# Side-chain changes in a nanobody against plant SUMO

A lysine on a β-strand, with a charged tip and a long aliphatic stem, sits at the centre of the site studied here on the plant small ubiquitin-related modifier (SUMO). All structures and binding effects were computed, not measured, and may be mistaken.

Target sequence: MTNLPSAATTPVVEKKPAVHESSHVNLKVKSQDGTETPFKIKWTSPLEVLMREYCTQMSLELNSIVFLLDGRPIRAHQTPDQLEMEDGDLIDAMLHQTGGAII

Starting nanobody: EVQLVESGGGLVQAGDSLRLSCTASGRTFGIYVVAWFRQAPGKEREFVSVIRLSGGRTDYADSVRGRFSISADSAKNTVYLQMNSLKPEDTAVYYCAVTKYIIASDDLGEDDLDHWGQGTQVTVSS

Numbering is sequential along each chain, not by an antibody scheme. The binder's CDR3 loop paired its backbone with target Pro38 and Lys40, the central lysine, while CDR1 and CDR2 reached Glu53 on the adjacent helix. Each mutant was compared with the parent sequence, the best design so far. Changed residues are always the binder's, and the partners they touch are the target's.

## 1. Positions 32 and 101

Tyr32 to Asp replaced a hydrogen-bond partner of target Glu53, and Tyr101 to Leu removed a ring lying against Asn26, Pro38, Phe39 and Lys40. The predicted verdict for binding was severe impairment. No reliable complex emerged. Aspartate might repel Glu53 and leucine cover the strand poorly, but their effects were not separated.

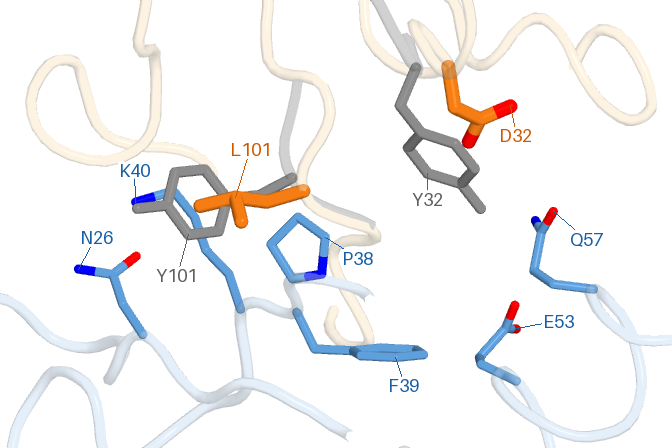
Tyr32 to Asp and Tyr101 to Leu near target Glu53, Pro38 and Lys40, with old side chains gray, new ones orange and target residues blue. Each close-up shows one of several predicted models, with close polar atoms joined by dashes; the discussion ignores those that don't recur across predictions.

## 2. Positions 101 and 105

Tyr101 to Trp enlarged that ring, while Ser105 to Asp altered a residue grazing target Lys42 and Val49. Computed binding was essentially unaltered, and the parent stayed. Tryptophan covered the same residues, suggesting room for another aromatic. Asp105 hydrogen-bonded to His24 and the Lys42 backbone, but binder Asp114 lost its salt bridge to Lys40.

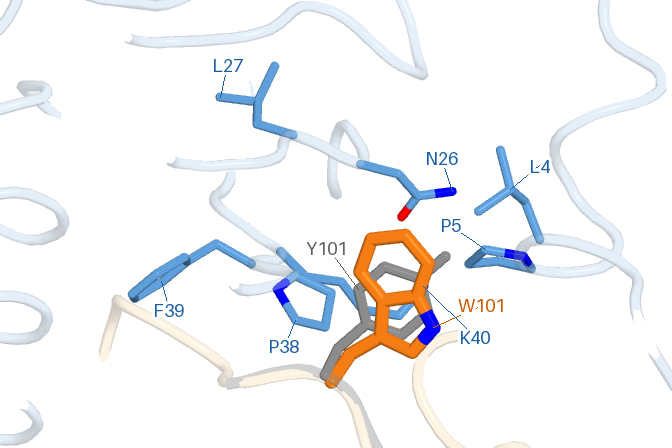
Tyr101 to Trp beside target Asn26, Pro38, Phe39 and Lys40.

## 3. Positions 101, 102 and 105

Tyr101 to Asp and Ser105 to Gly accompanied Ile102 to Val. The isoleucine had packed against target Thr37, Phe39, Glu53 and Gln57, its backbone bonded to Pro38 and Lys40. The verdict was greatly reduced predicted binding. The complex could not be modelled reliably, perhaps because so much nonpolar surface left the paired strands.

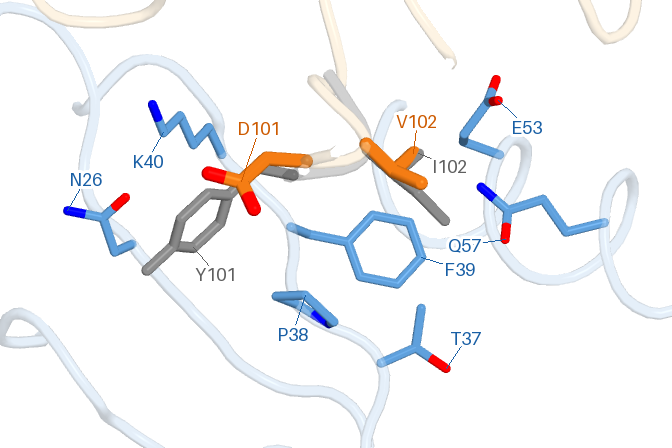
Tyr101 to Asp and Ile102 to Val around target Thr37, Pro38, Phe39 and Lys40.

## 4. Positions 32 and 100

Tyr32 to Lys replaced the partner of target Glu53, and Lys100 to Leu changed a residue brushing Pro38. The pair was predicted to be beneficial and entered the parent sequence. Lys32 found no lasting partner, Leu100 remained peripheral, and binder Ala104 lost contact with Ile41. The contacts did not explain the gain, though the tyrosine's hydrogen bond was evidently dispensable.

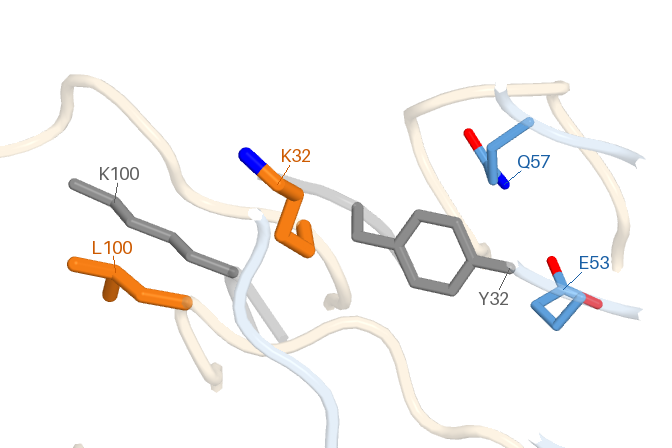
Tyr32 to Lys and Lys100 to Leu, with target Glu53 and Gln57.

## 5. Positions 103 and 111

Ile103 to Glu and Asp111 to Gln changed residues resting on target Lys40 and Ser22, respectively. Predicted affinity stood below the parent's. Both new side chains only skimmed the target, and glutamate formed no salt bridge with Lys40. Position 103 may be better suited to covering the lysine's stem than to pairing with its charge.

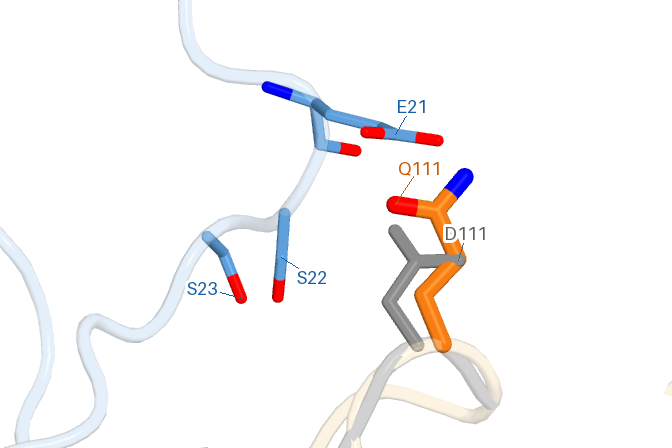
Asp111 to Gln near target Glu21, Ser22 and Ser23.

## 6. Positions 103 and 114

Ile103 to Val shortened a side chain packed on target Lys40, and Asp114 to Leu removed that lysine's salt-bridge partner. Afterwards, expected affinity was much lower. No dependable pose was found. Leaving the lysine without its counter-charge was a plausible cause, although mutant 2, which retained the aspartate, had tolerated losing the bridge.

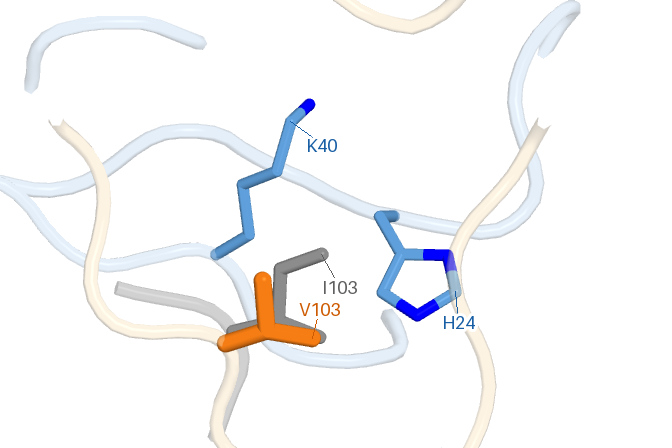
Ile103 to Val beside target His24 and Lys40.

## 7. Positions 53, 55 and 57

Leu53 to Phe and Gly55 to Arg changed residues with no regular target contact, while Arg57 to Ile removed a salt bridge to target Glu53. The predicted verdict was improvement, and the mutant became the parent sequence. Arg55 took over the bridge, Phe53 and Ile57 stayed clear of the target, and binder Ala104 regained Ile41. The relocated charge may have been better placed, but no change was tested alone.

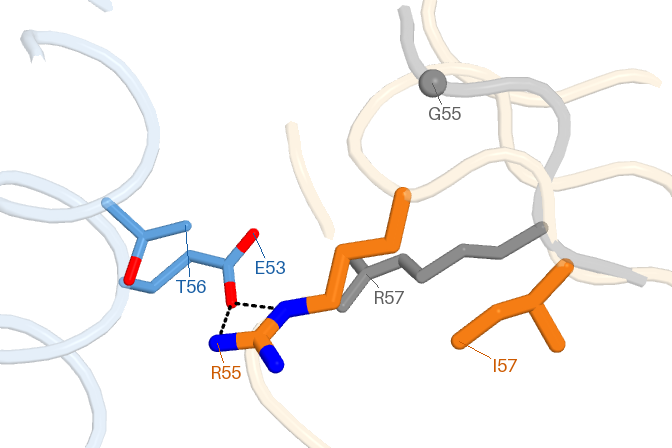
Gly55 to Arg and Arg57 to Ile near target Glu53 and Thr56.

## 8. Positions 101 and 114

Tyr101 to Gln and Asp114 to Trp replaced the ring over the target strand and the acid paired with Lys40. Computed binding was far weaker. No credible pose remained. Every non-aromatic residue tried at 101 had now given this result, though always alongside other changes, which suggested a need for a broad, flat side chain.

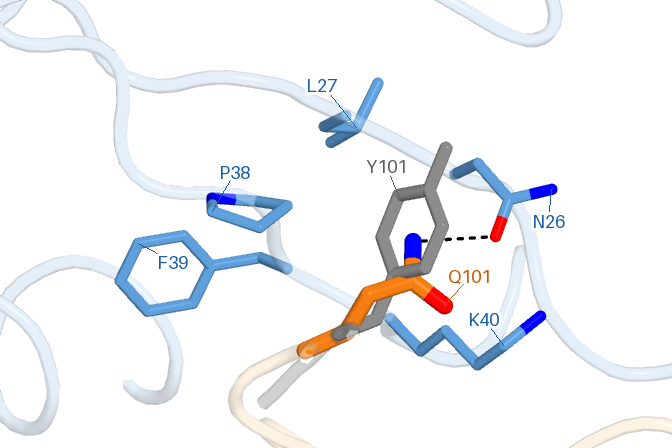
Tyr101 to Gln against target Asn26, Pro38, Phe39 and Lys40.

## 9. Positions 54 and 99

Ser54 to Pro removed hydrogen bonds to target Glu53 and Gln57, and Thr99 to Ser trimmed a marginal neighbour of Lys40. The verdict was improved predicted binding, so both were kept.

The binder shifted, while Ser99 stayed marginal. Pro54 packed on Gln57, Lys32 reached Pro38, and Arg55 exchanged its salt bridge for hydrogen bonds to the Thr56 backbone and Gln57. Binder Asp107 lost its bridge to Lys42. Proline may have stiffened CDR2 in a shape that fitted the helix end.

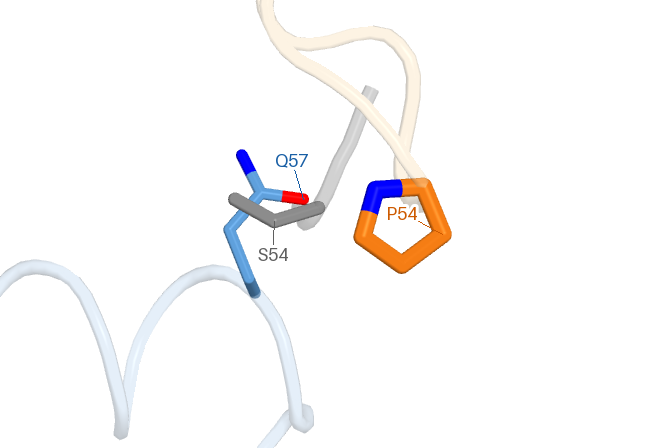
Ser54 to Pro beside target Gln57, with the old binder laid onto the new pose.

## 10. Positions 53, 105 and 106

Phe53 to Ile and Ser105 to Gly changed residues lightly touching target Gln57 and Val49, respectively, while Asp106 to Lys reversed a charge resting on Val49. The combination was predicted to be strongly detrimental. Ile53 and Lys106 made no sustained contact, and binder Pro54 and Arg55 released Gln57. Repulsion between Lys106 and the target's own Arg52 may have contributed.

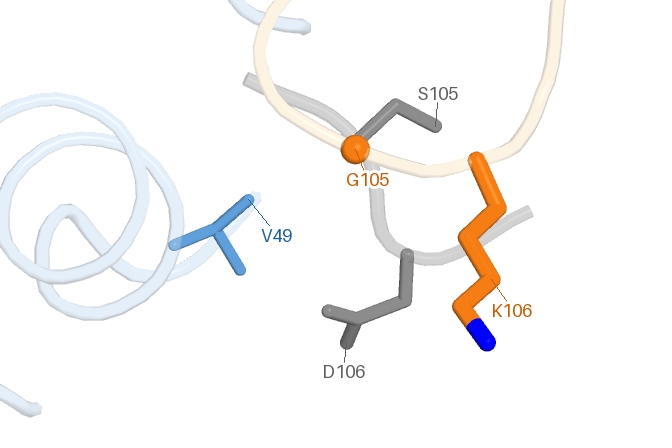
Asp106 to Lys and Ser105 to Gly near target Val49.

## 11. Positions 53 and 54

Phe53 to Leu and Pro54 to Ser restored the starting residues at positions that grazed and packed on target Gln57. Predicted affinity fell below the parent's. Ser54 hydrogen-bonded to Gln57 and binder Arg52 bridged to Glu53, but Leu53 left the target and the Arg55 backbone lost its bond to Gln57. Loop shape seemingly outweighed the added polar contacts.

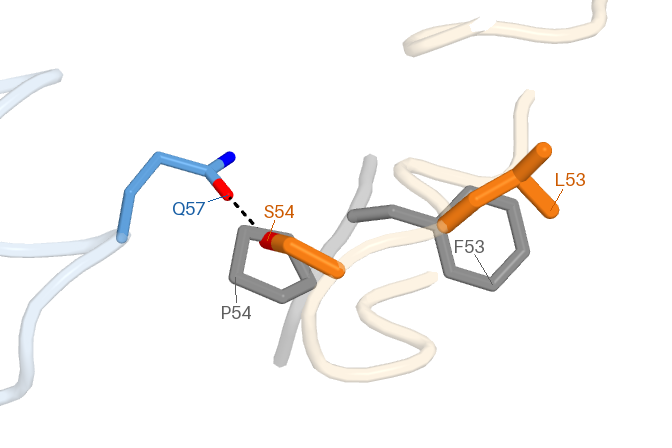
Pro54 to Ser and Phe53 to Leu beside target Gln57.

## 12. Positions 103 and 108

Ile103 to Val again shortened the residue on target Lys40, now with Leu108 to Ile, which had no persistent target contact. Expected affinity was higher, and this became the parent sequence. Valine still packed on Lys40 and Ile108 stayed away, while binder Arg52 bridged to Glu53 and Asp111 settled against His24. Subtle loop repacking may have helped. Valine's acceptability here pointed to Asp114 to Leu as the likelier liability in mutant 6.

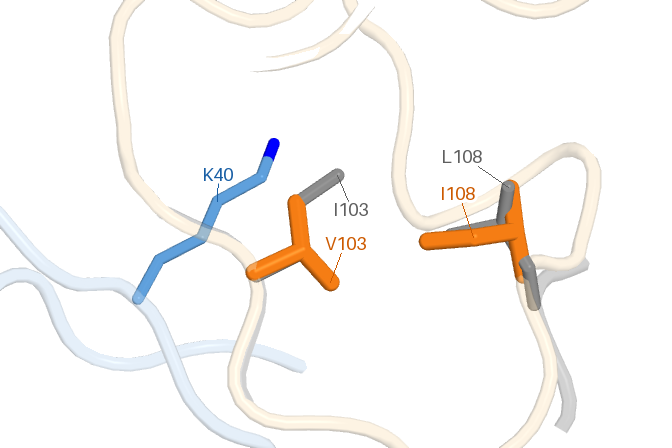
Ile103 to Val and Leu108 to Ile, with target Lys40.

## 13. Positions 52 and 53

Arg52 to Lys changed the salt-bridge partner of target Glu53, and Phe53 to Gln replaced the ring grazing Gln57. The predicted verdict was impairment. Lysine kept the bridge and glutamine the light contact, but Pro54 and the Arg55 backbone disengaged from Gln57. Preserving the charge was apparently insufficient to hold CDR2 in place.

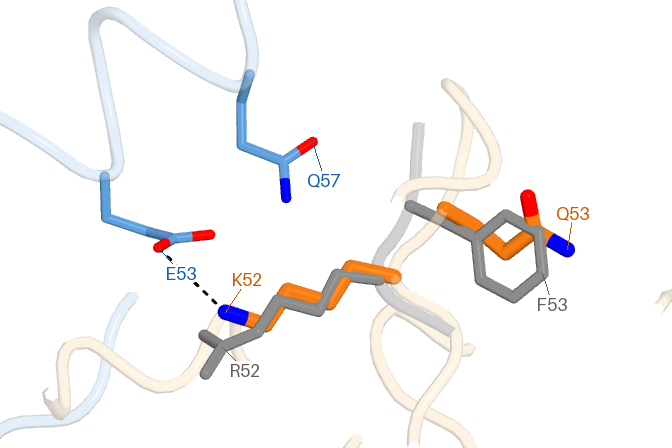
Arg52 to Lys and Phe53 to Gln near target Glu53 and Gln57.

## 14. Positions 53, 57 and 111

Phe53 to Lys and Ile57 to Tyr changed residues skimming the target helix end. Asp111 to Pro removed packing on His24 and a salt bridge to Lys42. Computed binding was much weaker. Lys53 and Pro111 made only glancing contacts and Tyr57 no steady one, while binder Arg52 lost Glu53 and Pro54 lost Gln57. Both flanks of the interface probably suffered.

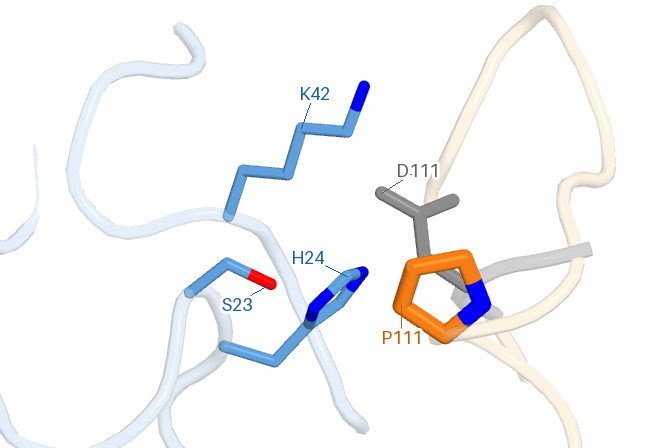
Asp111 to Pro beside target Ser23, His24 and Lys42.

## 15. Positions 53 and 113

Phe53 to Leu and Leu113 to Val reduced side chains at the fringes of target Gln57 and Lys40, respectively. The verdict was sharply reduced predicted binding. Leu53 still grazed Gln57, but Pro54 and the Arg55 backbone lost it, and neither Val113 nor Val103 held Lys40. The original residues may have braced their loops.

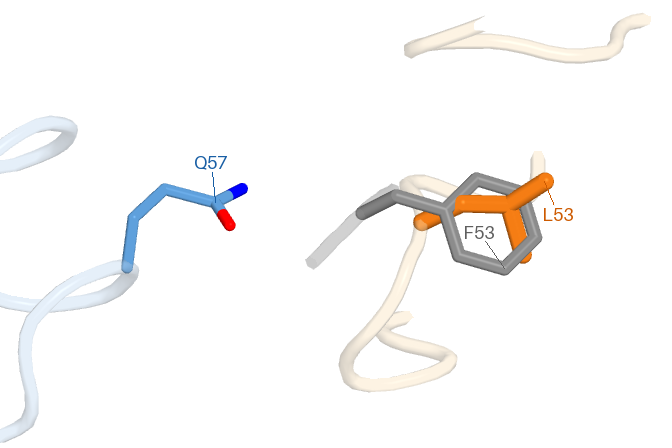
Phe53 to Leu near target Gln57.

## 16. Positions 52, 53 and 99

Arg52 to Asn removed the bridge to target Glu53, while Phe53 to Leu and Ser99 to Tyr changed slight contacts with Gln57 and Lys40. The set was predicted to be highly detrimental. No trustworthy complex resulted. Charge loss or crowding of CDR3 by tyrosine could have been responsible.

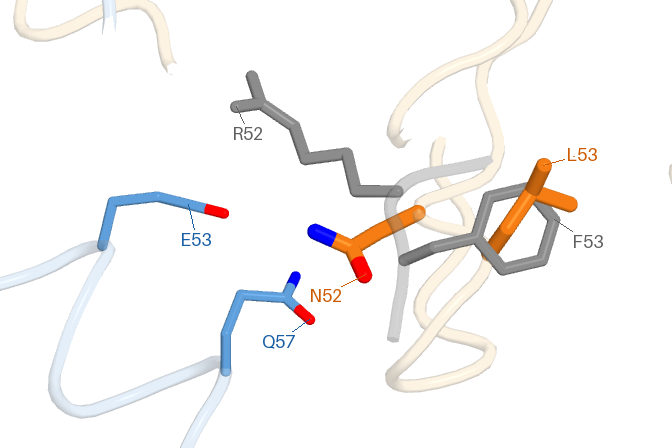
Arg52 to Asn and Phe53 to Leu near target Glu53 and Gln57, with the mutant laid onto the earlier design's pose.

## 17. Positions 55 and 105

Arg55 to Gln replaced a residue bonded to the target's Thr56 backbone and Gln57, and Ser105 to Val changed one brushing Val49. Predicted affinity stood below the parent's. Gln55 packed on Gln57 and bonded to its backbone, Val105 added no packing, and binder Asp111 left His24. Arginine's reach and charge may better suit the exposed carbonyls at a helix end.

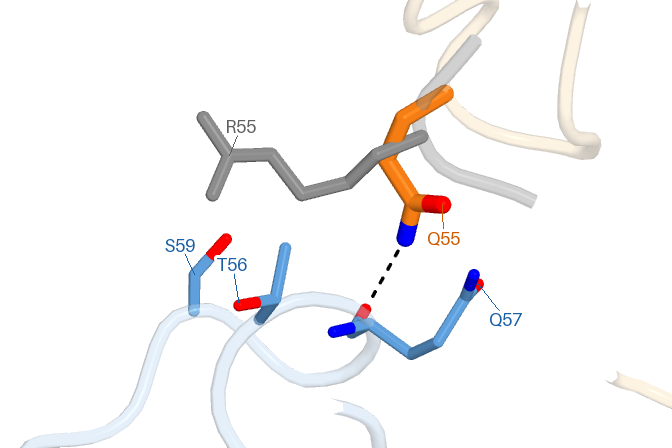
Arg55 to Gln among target Thr56, Gln57 and Ser59.

## What the predictions favored

Mutant 12, carrying forward the changes of mutants 4, 7 and 9, was the best design and was predicted to bind far better than the start.

Final nanobody: EVQLVESGGGLVQAGDSLRLSCTASGRTFGIKVVAWFRQAPGKEREFVSVIRFPRGITDYADSVRGRFSISADSAKNTVYLQMNSLKPEDTAVYYCAVSLYIVASDDIGEDDLDHWGQGTQVTVSS

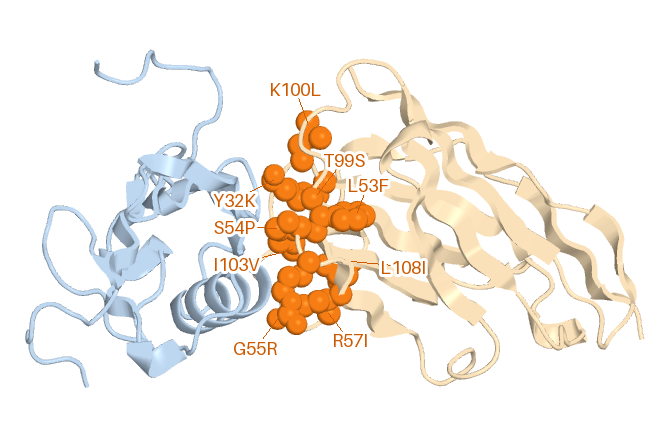
The final complex, with the target pale blue, the binder pale orange and side chains differing from the start as orange spheres.

The predictions favored a CDR3 core with backbone pairing from Ile102 and Ala104 to the target strand, their nonpolar side chains filling the space between strand and helix. They favored an aromatic at binder position 101 and a compact hydrophobic residue at 103, both against target Lys40. Acidic residues at binder 106, 111, 112 and 114 complemented target Arg52, Lys42, His24 and Lys40, respectively.

In CDR2, the preferred arrangement placed binder Arg52 against target Glu53, with Pro54 and Arg55 at the helix end. Phe53 seemed to support this loop, since every mutant replacing it fared worse, although each carried other changes. On the same qualified evidence, the predictions argued against removing the ring at 101, losing the CDR3 acids, or shrinking Leu113.